Mutating a nanobody against a HicB family antitoxin

The target is a type II toxin-antitoxin system HicB family antitoxin, possibly a single domain of it: MQVFVVYETKESWAECNSYGEPAKYDVTAGVCSTEDKAQALVDQLKEGQEAFPPEDRSEFHFDEFTLDGELP

The starting nanobody, numbered sequentially along its chain, is: QVQLQESGGGLVQAGGSLRLSCAASGTTEPIDDMGWYRQAPGKERELVAGISIDGTTNYADSVKSRFTISRDNAKNTVYLQMNSLKPEDTAVYYCAALQYAGLQRKYWGQGTQVTVSS

Modelled complex:
């Protein structure tokens, strides 16, 4: 059984990056039962960011996972 | 909405010191990261120093050992102590905040001018 995990890519300004660039990492924003629902959630999240300048917007994506472990 | 109010900028001679302050208001939720960016004319805005709510700090190489970031969580205020200032430190300095309340939100101050004369 597949699930689709939607992520927000966040920044940290306190993480070690000696070049002065913020660190980035993914945080779960939602879990969906179908790819279509995951895409709809990504689209909704991106729409909610349109009030911000492009450089201030978060990134969103989803990945597919198999529930209860890897396939044989 | 988080609002950021900066103070402490100005004109200083090379080798001098300034202390920037920035108070955050308009929220009852914790502010996760606070920091300072700067932008000189014709250059991209760069992260100068950042500090987490736990006190972990990060500095650009160009300011290490000369600048010190600190925060007072009870006052939602971040500080930048700038020592041994050089003309190349001349820029508009922006206070900034990251808040993770459901989704990440970024907030910016209006900017304060720091000018270091030769």
């Amino acid at each position: 059984m597949q699930v689709f995990v939607v992520y927000e890519t966040k920044e940290s300004w306190a993480e070690c990056n000696s070049y002065g660039e913020p660190a980035k990492y993914d945080v779960t924003a939602g879990v969906c039962s179908t790819e279509d629902k995951a895409q709809a959630l990504v689209d909704q999240l991106k729409e909610g960011q349109e009030a911000f300048p492009p450089e201030d917007r978060s990134e969103f994506h989803f990945d597919e996972f198999t529930l209860d472990g890897e396939l044989p | 909405q988080v609002q950021l109010q900066e103070s402490g900028g100005g004109l200083v001679q090379a080798g001098g010191s300034l202390r920037l302050s920035c108070a955050a208001s308009g929220t009852t939720e914790p502010i996760d990261d606070m920091g300072w960016y700067r932008q000189a004319p014709g250059k991209e805005r760069e992260l100068v120093a950042g500090i987490s709510i736990d006190g972990t700090t990060n500095y650009a190489d160009s300011v290490k050992s000369r600048f010190t970031i600190s925060r007072d969580n009870a006052k939602n205020t971040v500080y930048l102590q700038m020592n041994s200032l050089k003309p190349e430190d001349t820029a508009v300095y922006y206070c900034a905040a990251l808040q993770y309340a459901g989704l990440q939100r970024k907030y910016w101050g209006q900017g304060t001018q720091v000018t270091v004369s030769s």

All structures and effects on binding described here are computed predictions, and none was measured in an experiment.

What does T56->R + L103->P do to the starting nanobody?

Prediction: The pair is beneficial, and this design becomes the current lead. In CDR2, T56 rests against target A14, which R56 only grazes. In CDR3, L103 lies against target E8, L45 and F60, whereas proline keeps F60 and otherwise meets Q49. Binder Y100 also loses its hydrogen bond to the backbone of target E11. These contacts do not explain the gain, though proline may help by stiffening the loop.

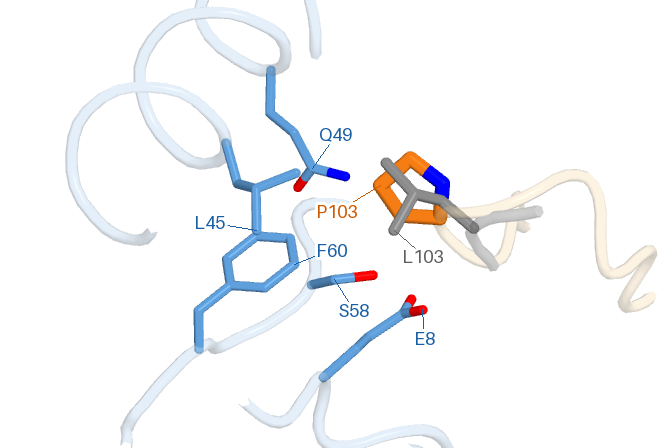
L103->P beside target E8, L45, Q49 and F60, with the old side chain in gray, the new one in orange and target residues in blue. Dashes in these pictures mark polar contacts in a single prediction; the discussion ignores those that don't recur across predictions.

How does the current lead respond to N58->R + P103->A?

Prediction: The effect is strongly deleterious, and the complex can no longer be modelled reliably. In the lead, N58 of CDR2 fits against target A14, E15 and C16, while P103 meets Q49 and F60. Arginine may be too long for the first site, and alanine offers less surface to the second. Either could be responsible.

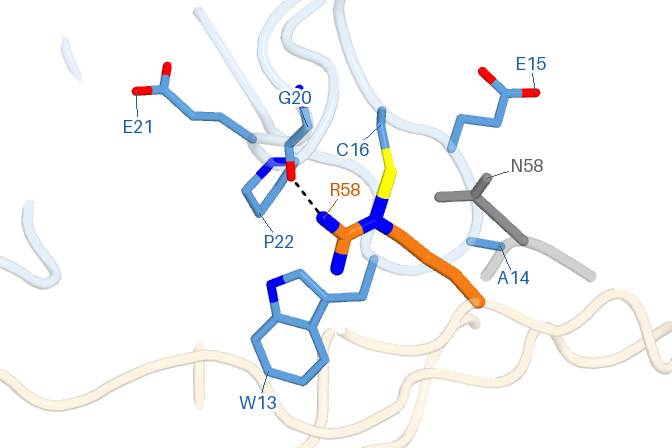
N58->R with target W13, A14, E15 and C16.

What happens with R56->S alone?

Prediction: This mutation is neutral, so the lead keeps R56. Serine, like arginine, only brushes target A14. Exchanging a long, charged side chain for a short, uncharged one makes little difference, which suggests that position 56 contributes little at this stage.

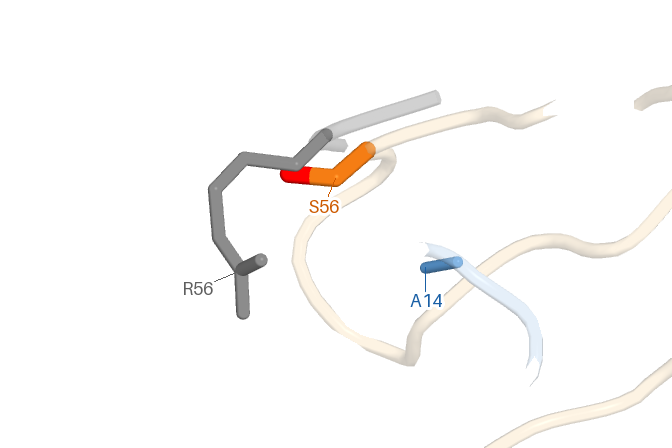
R56->S next to target A14.

What is the effect of P103->L, which restores the original residue?

Prediction: The reversal is deleterious, and proline stays. Leucine keeps the contact with target F60 and trades Q49 for E8, while binder Y100 regains its hydrogen bond to the backbone of target E11. That recovered bond is evidently not enough. Because only position 103 changes, the comparison points to proline as a source of the first design's gain, perhaps through its effect on loop shape.

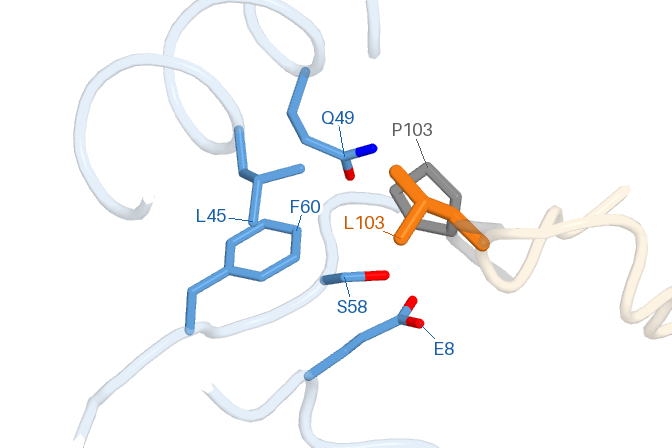
P103->L among target E8, L45, Q49 and F60.

How does P103->I + K106->R fare?

Prediction: This design is deleterious relative to the lead, and its binding mode is uncertain. Besides replacing the proline beside target Q49 and F60, it alters a well-connected CDR3 residue. K106 forms a salt bridge with target E11, donates a hydrogen bond to the backbone of E55 and leans on D56. Arginine retains the charge, but its broad, flat tip may fit this acidic site less well. The two mutations cannot be separated here.

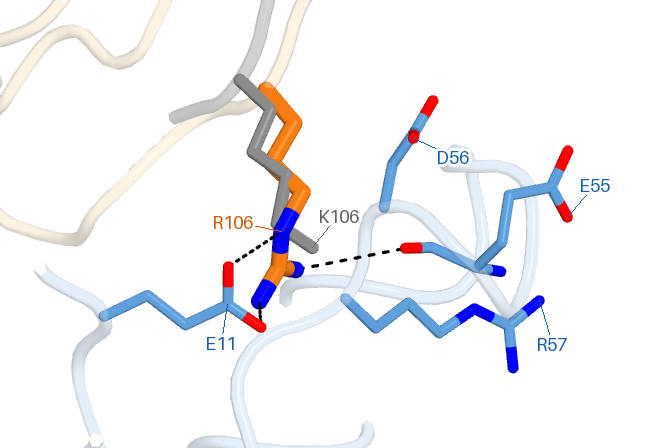
K106->R near target E11, E55 and D56.

What follows from D33->R + P103->N?

Prediction: Together they are strongly deleterious, leaving no dependable model of the complex. D33 in CDR1 lies against target W13 and hydrogen-bonds to its backbone. Arginine reverses the charge and is much longer, so it is unlikely to reproduce that arrangement. Asparagine at 103 also puts a polar group where proline meets the nonpolar ring of target F60.

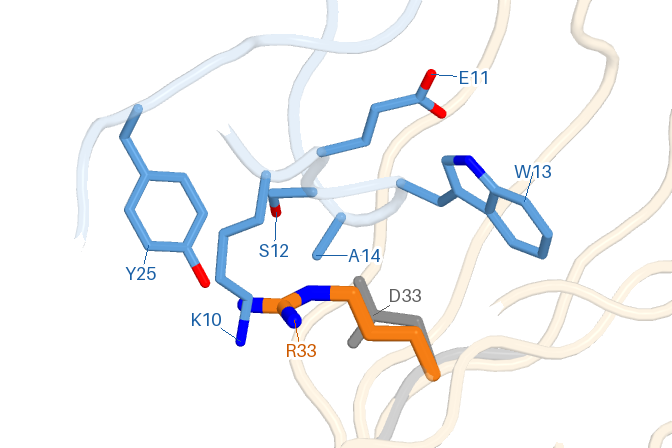
D33->R, laid onto the lead's pose, with target S12, W13 and A14.

What does the lead make of M34->D + L98->Y?

Prediction: A strongly deleterious result, with no trustworthy placement on the target. M34 in CDR1 has only marginal contact with target W13, but this position usually points into a nanobody's core, where a charge could destabilize the fold. L98 in CDR3 touches target E11 and W13, and tyrosine may be too bulky for that space.

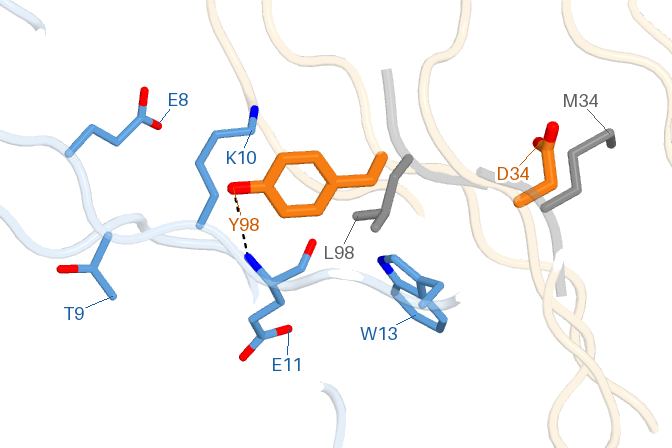
L98->Y and M34->D with target K10, E11 and W13.

What about Y100->F + Q104->Y, both in CDR3?

Prediction: The combination is strongly deleterious, and the nanobody's position becomes unclear. In the lead, both residues lie against target K10. Q104 also hydrogen-bonds to the backbone of target E11 and, through its own backbone, to E8. Phenylalanine merely removes a hydroxyl, whereas tyrosine replaces a slim amide with a large ring. Position 104 is therefore the likelier cause, though this design does not isolate it.

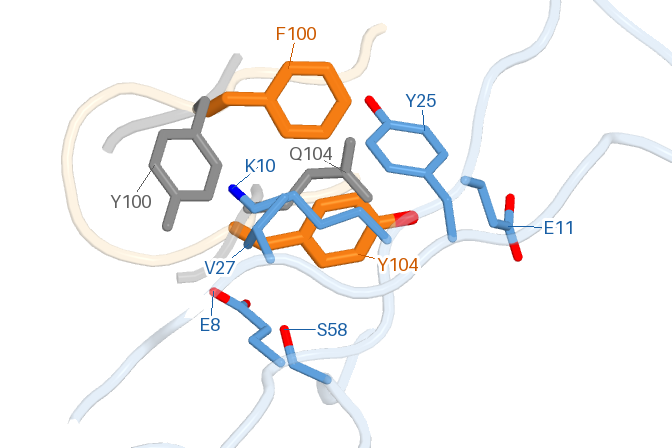
Q104->Y and Y100->F around target E8, K10 and E11.

How does G35->Y + N58->R compare with the lead?

Prediction: It is strongly deleterious and yields no convincing bound arrangement. G35, at the end of CDR1, sits just within reach of target W13. Having no side chain, it probably leaves room for the tryptophan that a tyrosine would take away. Arginine again replaces the asparagine beside target A14, E15 and C16, so both mutations are suspect.

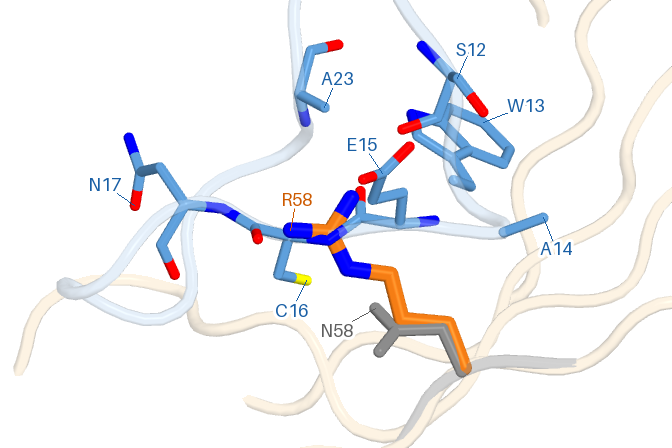
N58->R, laid onto the lead's pose, beside target W13, A14, E15 and C16.

And if the mutations are N58->R + A96->F?

Prediction: This pairing too is strongly deleterious, with the docking left unresolved. A96, at the base of CDR3, directly touches target W13, and a phenyl ring could crowd the tryptophan out. N58->R has now fared badly with three different partners. That suggests arginine is poorly tolerated there, although each partner could be harmful by itself.

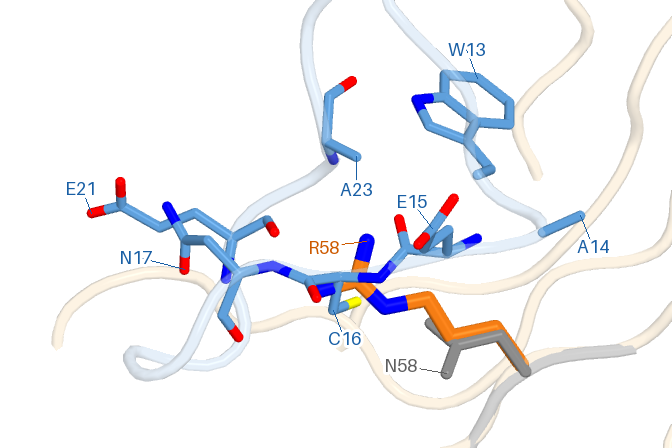
N58->R, laid onto the lead's pose, near target A14, E15, C16 and N17.

What comes of Y100->R + K106->G?

Prediction: The outcome is strongly deleterious, and no reliable interface emerges. Y100 rests against target K10, so arginine would bring one positive charge close to another. Glycine removes the lysine side chain that reaches target E11, E55 and D56, and it makes the loop more flexible. Both changes plausibly contribute.

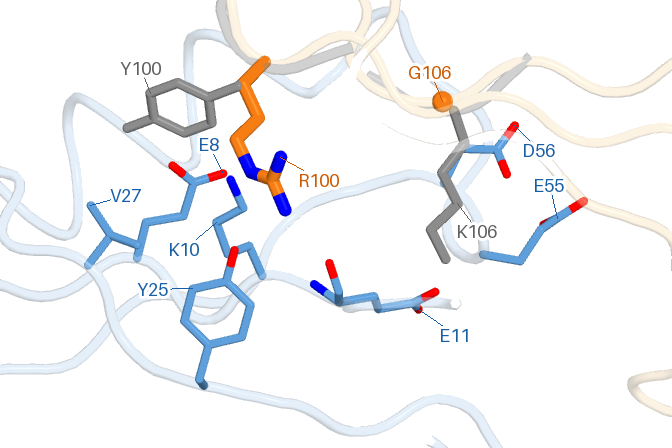
Y100->R and K106->G, laid onto the lead's pose, with target K10, E11, E55 and D56.

What does L98->F do by itself?

Prediction: This single mutation is strongly deleterious, and the model cannot settle on a bound position. Leucine contacts target E11 and W13. Phenylalanine is also hydrophobic, so the likely problem is its larger, rigid ring. This agrees with the earlier design containing Y98 and suggests a site with little room to spare.

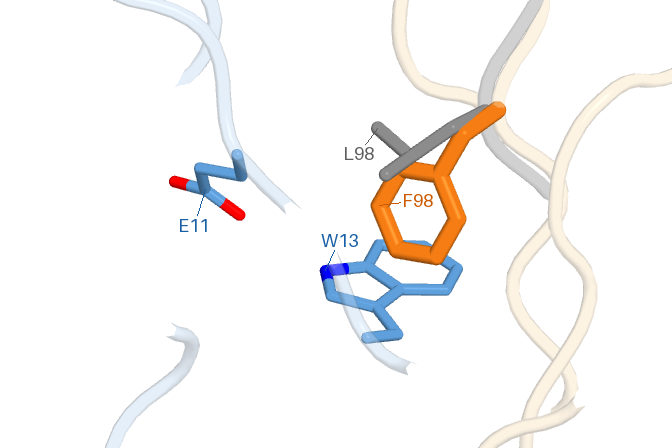
L98->F, laid onto the lead's pose, beside target E11 and W13.

How does the nanobody respond to Y100->S?

Prediction: Serine is beneficial, and this design takes over as the current lead. The tyrosine's side-chain contact with target K10 gives way to a hydrogen bond from the backbone of S100 to that lysine. The backbone of binder G102 bonds to K10 as well, and binder K106 gains contact with target W13. A small side chain seems to let the CDR3 main chain close around the lysine, whose charged tip is well suited to carbonyl oxygens.

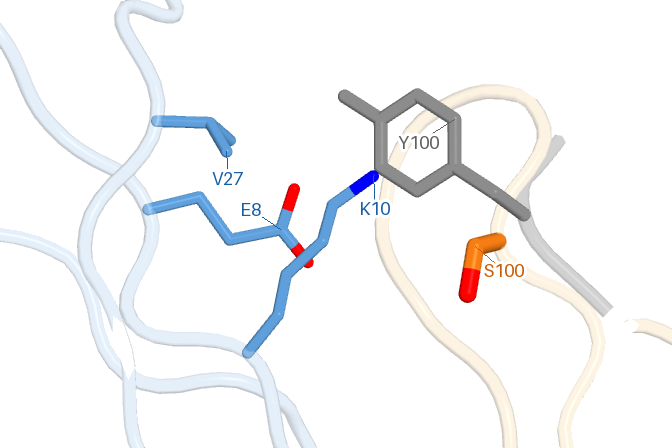
Y100->S with target E8, K10 and V27.

What is the effect of S100->R + R105->S on this lead?

Prediction: The pair is strongly deleterious, and the resulting complex is too uncertain to interpret. Arginine at 100 again brings bulk and positive charge near target K10, possibly disturbing the new backbone hydrogen bonds. Serine at 105 is probably too short to keep the contact that R105 makes with target F52. The share of each is unknown.

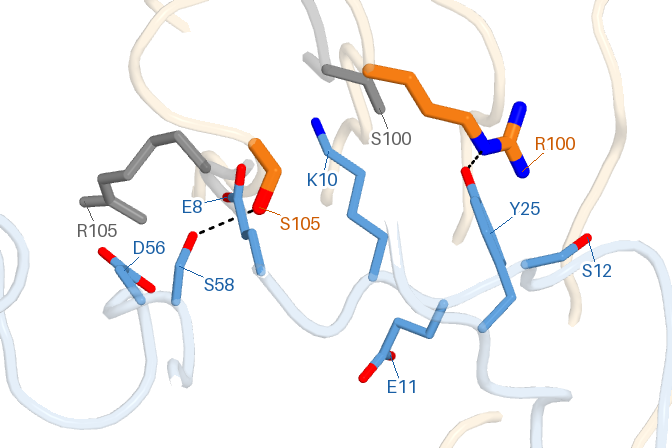
S100->R and R105->S near target K10, E11 and D56.

What happens with I53->S + P103->I?

Prediction: These mutations are beneficial, and both pass into a new current lead. Position 53 in CDR2 has no consistent contact with the target before or after. In the S100 background, P103 only skims target E8, L45, Q49 and F60, whereas isoleucine sits firmly against E8 and F60. Meanwhile binder L98 loses contact with target E11, and binder K106 with W13.

A closer fit against F60 is a plausible reason for the gain, but an indirect effect of S53 cannot be excluded. Isoleucine was earlier part of a deleterious design that also had R106 and Y100, so its value may depend on the rest of the loop.

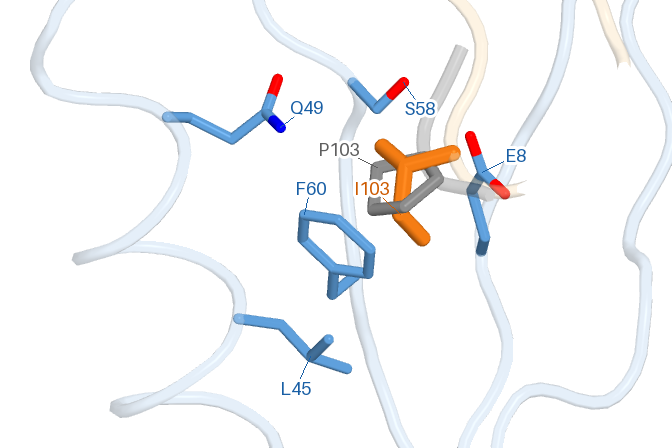
P103->I among target E8, L45, Q49 and F60.

How does Q104->R fare alone?

Prediction: It is strongly deleterious, and no credible binding mode remains. In the lead, the backbone of Q104 hydrogen-bonds to target E8 and S58, while its side chain lies along K10 and bonds to the backbone of E11. Nearby glutamates might seem to invite arginine, but its extra length and its charge beside K10 probably disrupt this network. Together with the Y104 design, this suggests a specific need for glutamine's size and neutral amide.

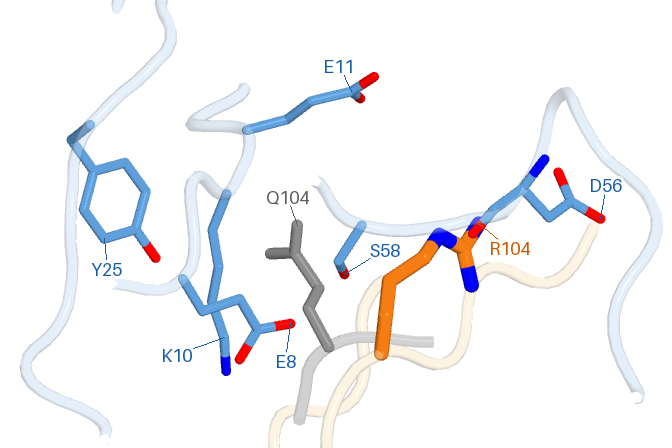
Q104->R with target E8, K10, E11 and S58.

What does S52->L + N58->Q do in CDR2?

Prediction: The effect is strongly deleterious, so the lead is unchanged. Leucine turns the faint contact of S52 with target A14 into a fuller one. However, N58 in this lead hydrogen-bonds to the backbone of target W13, E15 and N17. Q58 makes none of those bonds, although it still touches A14 and C16. The salt bridge that binder R56 has by now formed with target E15 also disappears. Glutamine's extra carbon may misplace the amide, or leucine may push the target loop away.

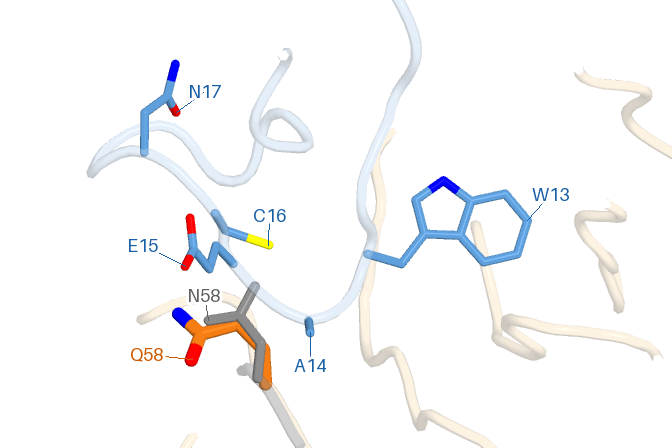
N58->Q beside target W13, A14, E15, C16 and N17.

The best design overall carries I53->S + T56->R + Y100->S + L103->I. It is predicted to be strongly beneficial relative to the starting nanobody, with moderate confidence in the modelled interface. Its sequence is: QVQLQESGGGLVQAGGSLRLSCAASGTTEPIDDMGWYRQAPGKERELVAGISSDGRTNYADSVKSRFTISRDNAKNTVYLQMNSLKPEDTAVYYCAALQSAGIQRKYWGQGTQVTVSS

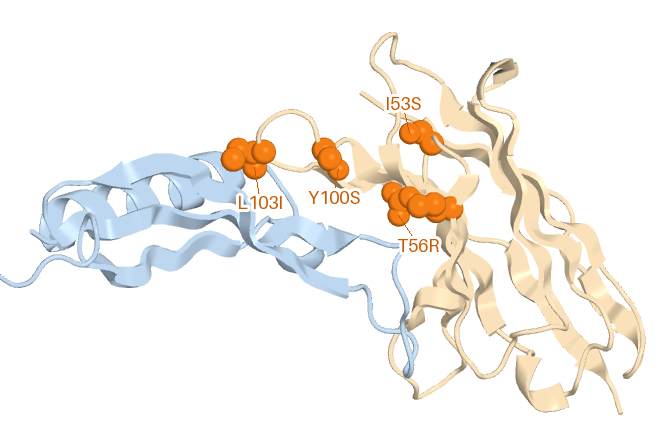
The whole final complex, with the target in pale blue, the binder in pale orange and side chains that differ from the start as orange spheres.

For this target, the predictions favor a close-fitting pocket around its W13. Binder D33 and framework Y37 supply hydrogen bonds, and L47, A96 and L98 supply nonpolar surface. Aromatic residues at 98 are disfavored, and paired mutations suggest keeping G35 and A96 small and leaving D33 and M34 alone. Along the target loop from W13 to N17, the favored partner is the short amide of binder N58, as every design with a longer residue there fares badly. Binder R56 can pair with target E15, although serine did about as well in an earlier lead.

In CDR3, the predictions favor a small serine at 100, with the loop backbone bonding to target K10, and glutamine at 104 against target E8, K10 and E11. Position 103 suits a nonpolar residue facing target F60, either proline or isoleucine depending on the surrounding sequence. Binder R105 against target F52, K106 paired with target E11, and framework W108 bonded to target D56 complete the main contacts. The changes to avoid are added bulk around target W13 and added positive charge beside target K10, even though the target as a whole is acidic.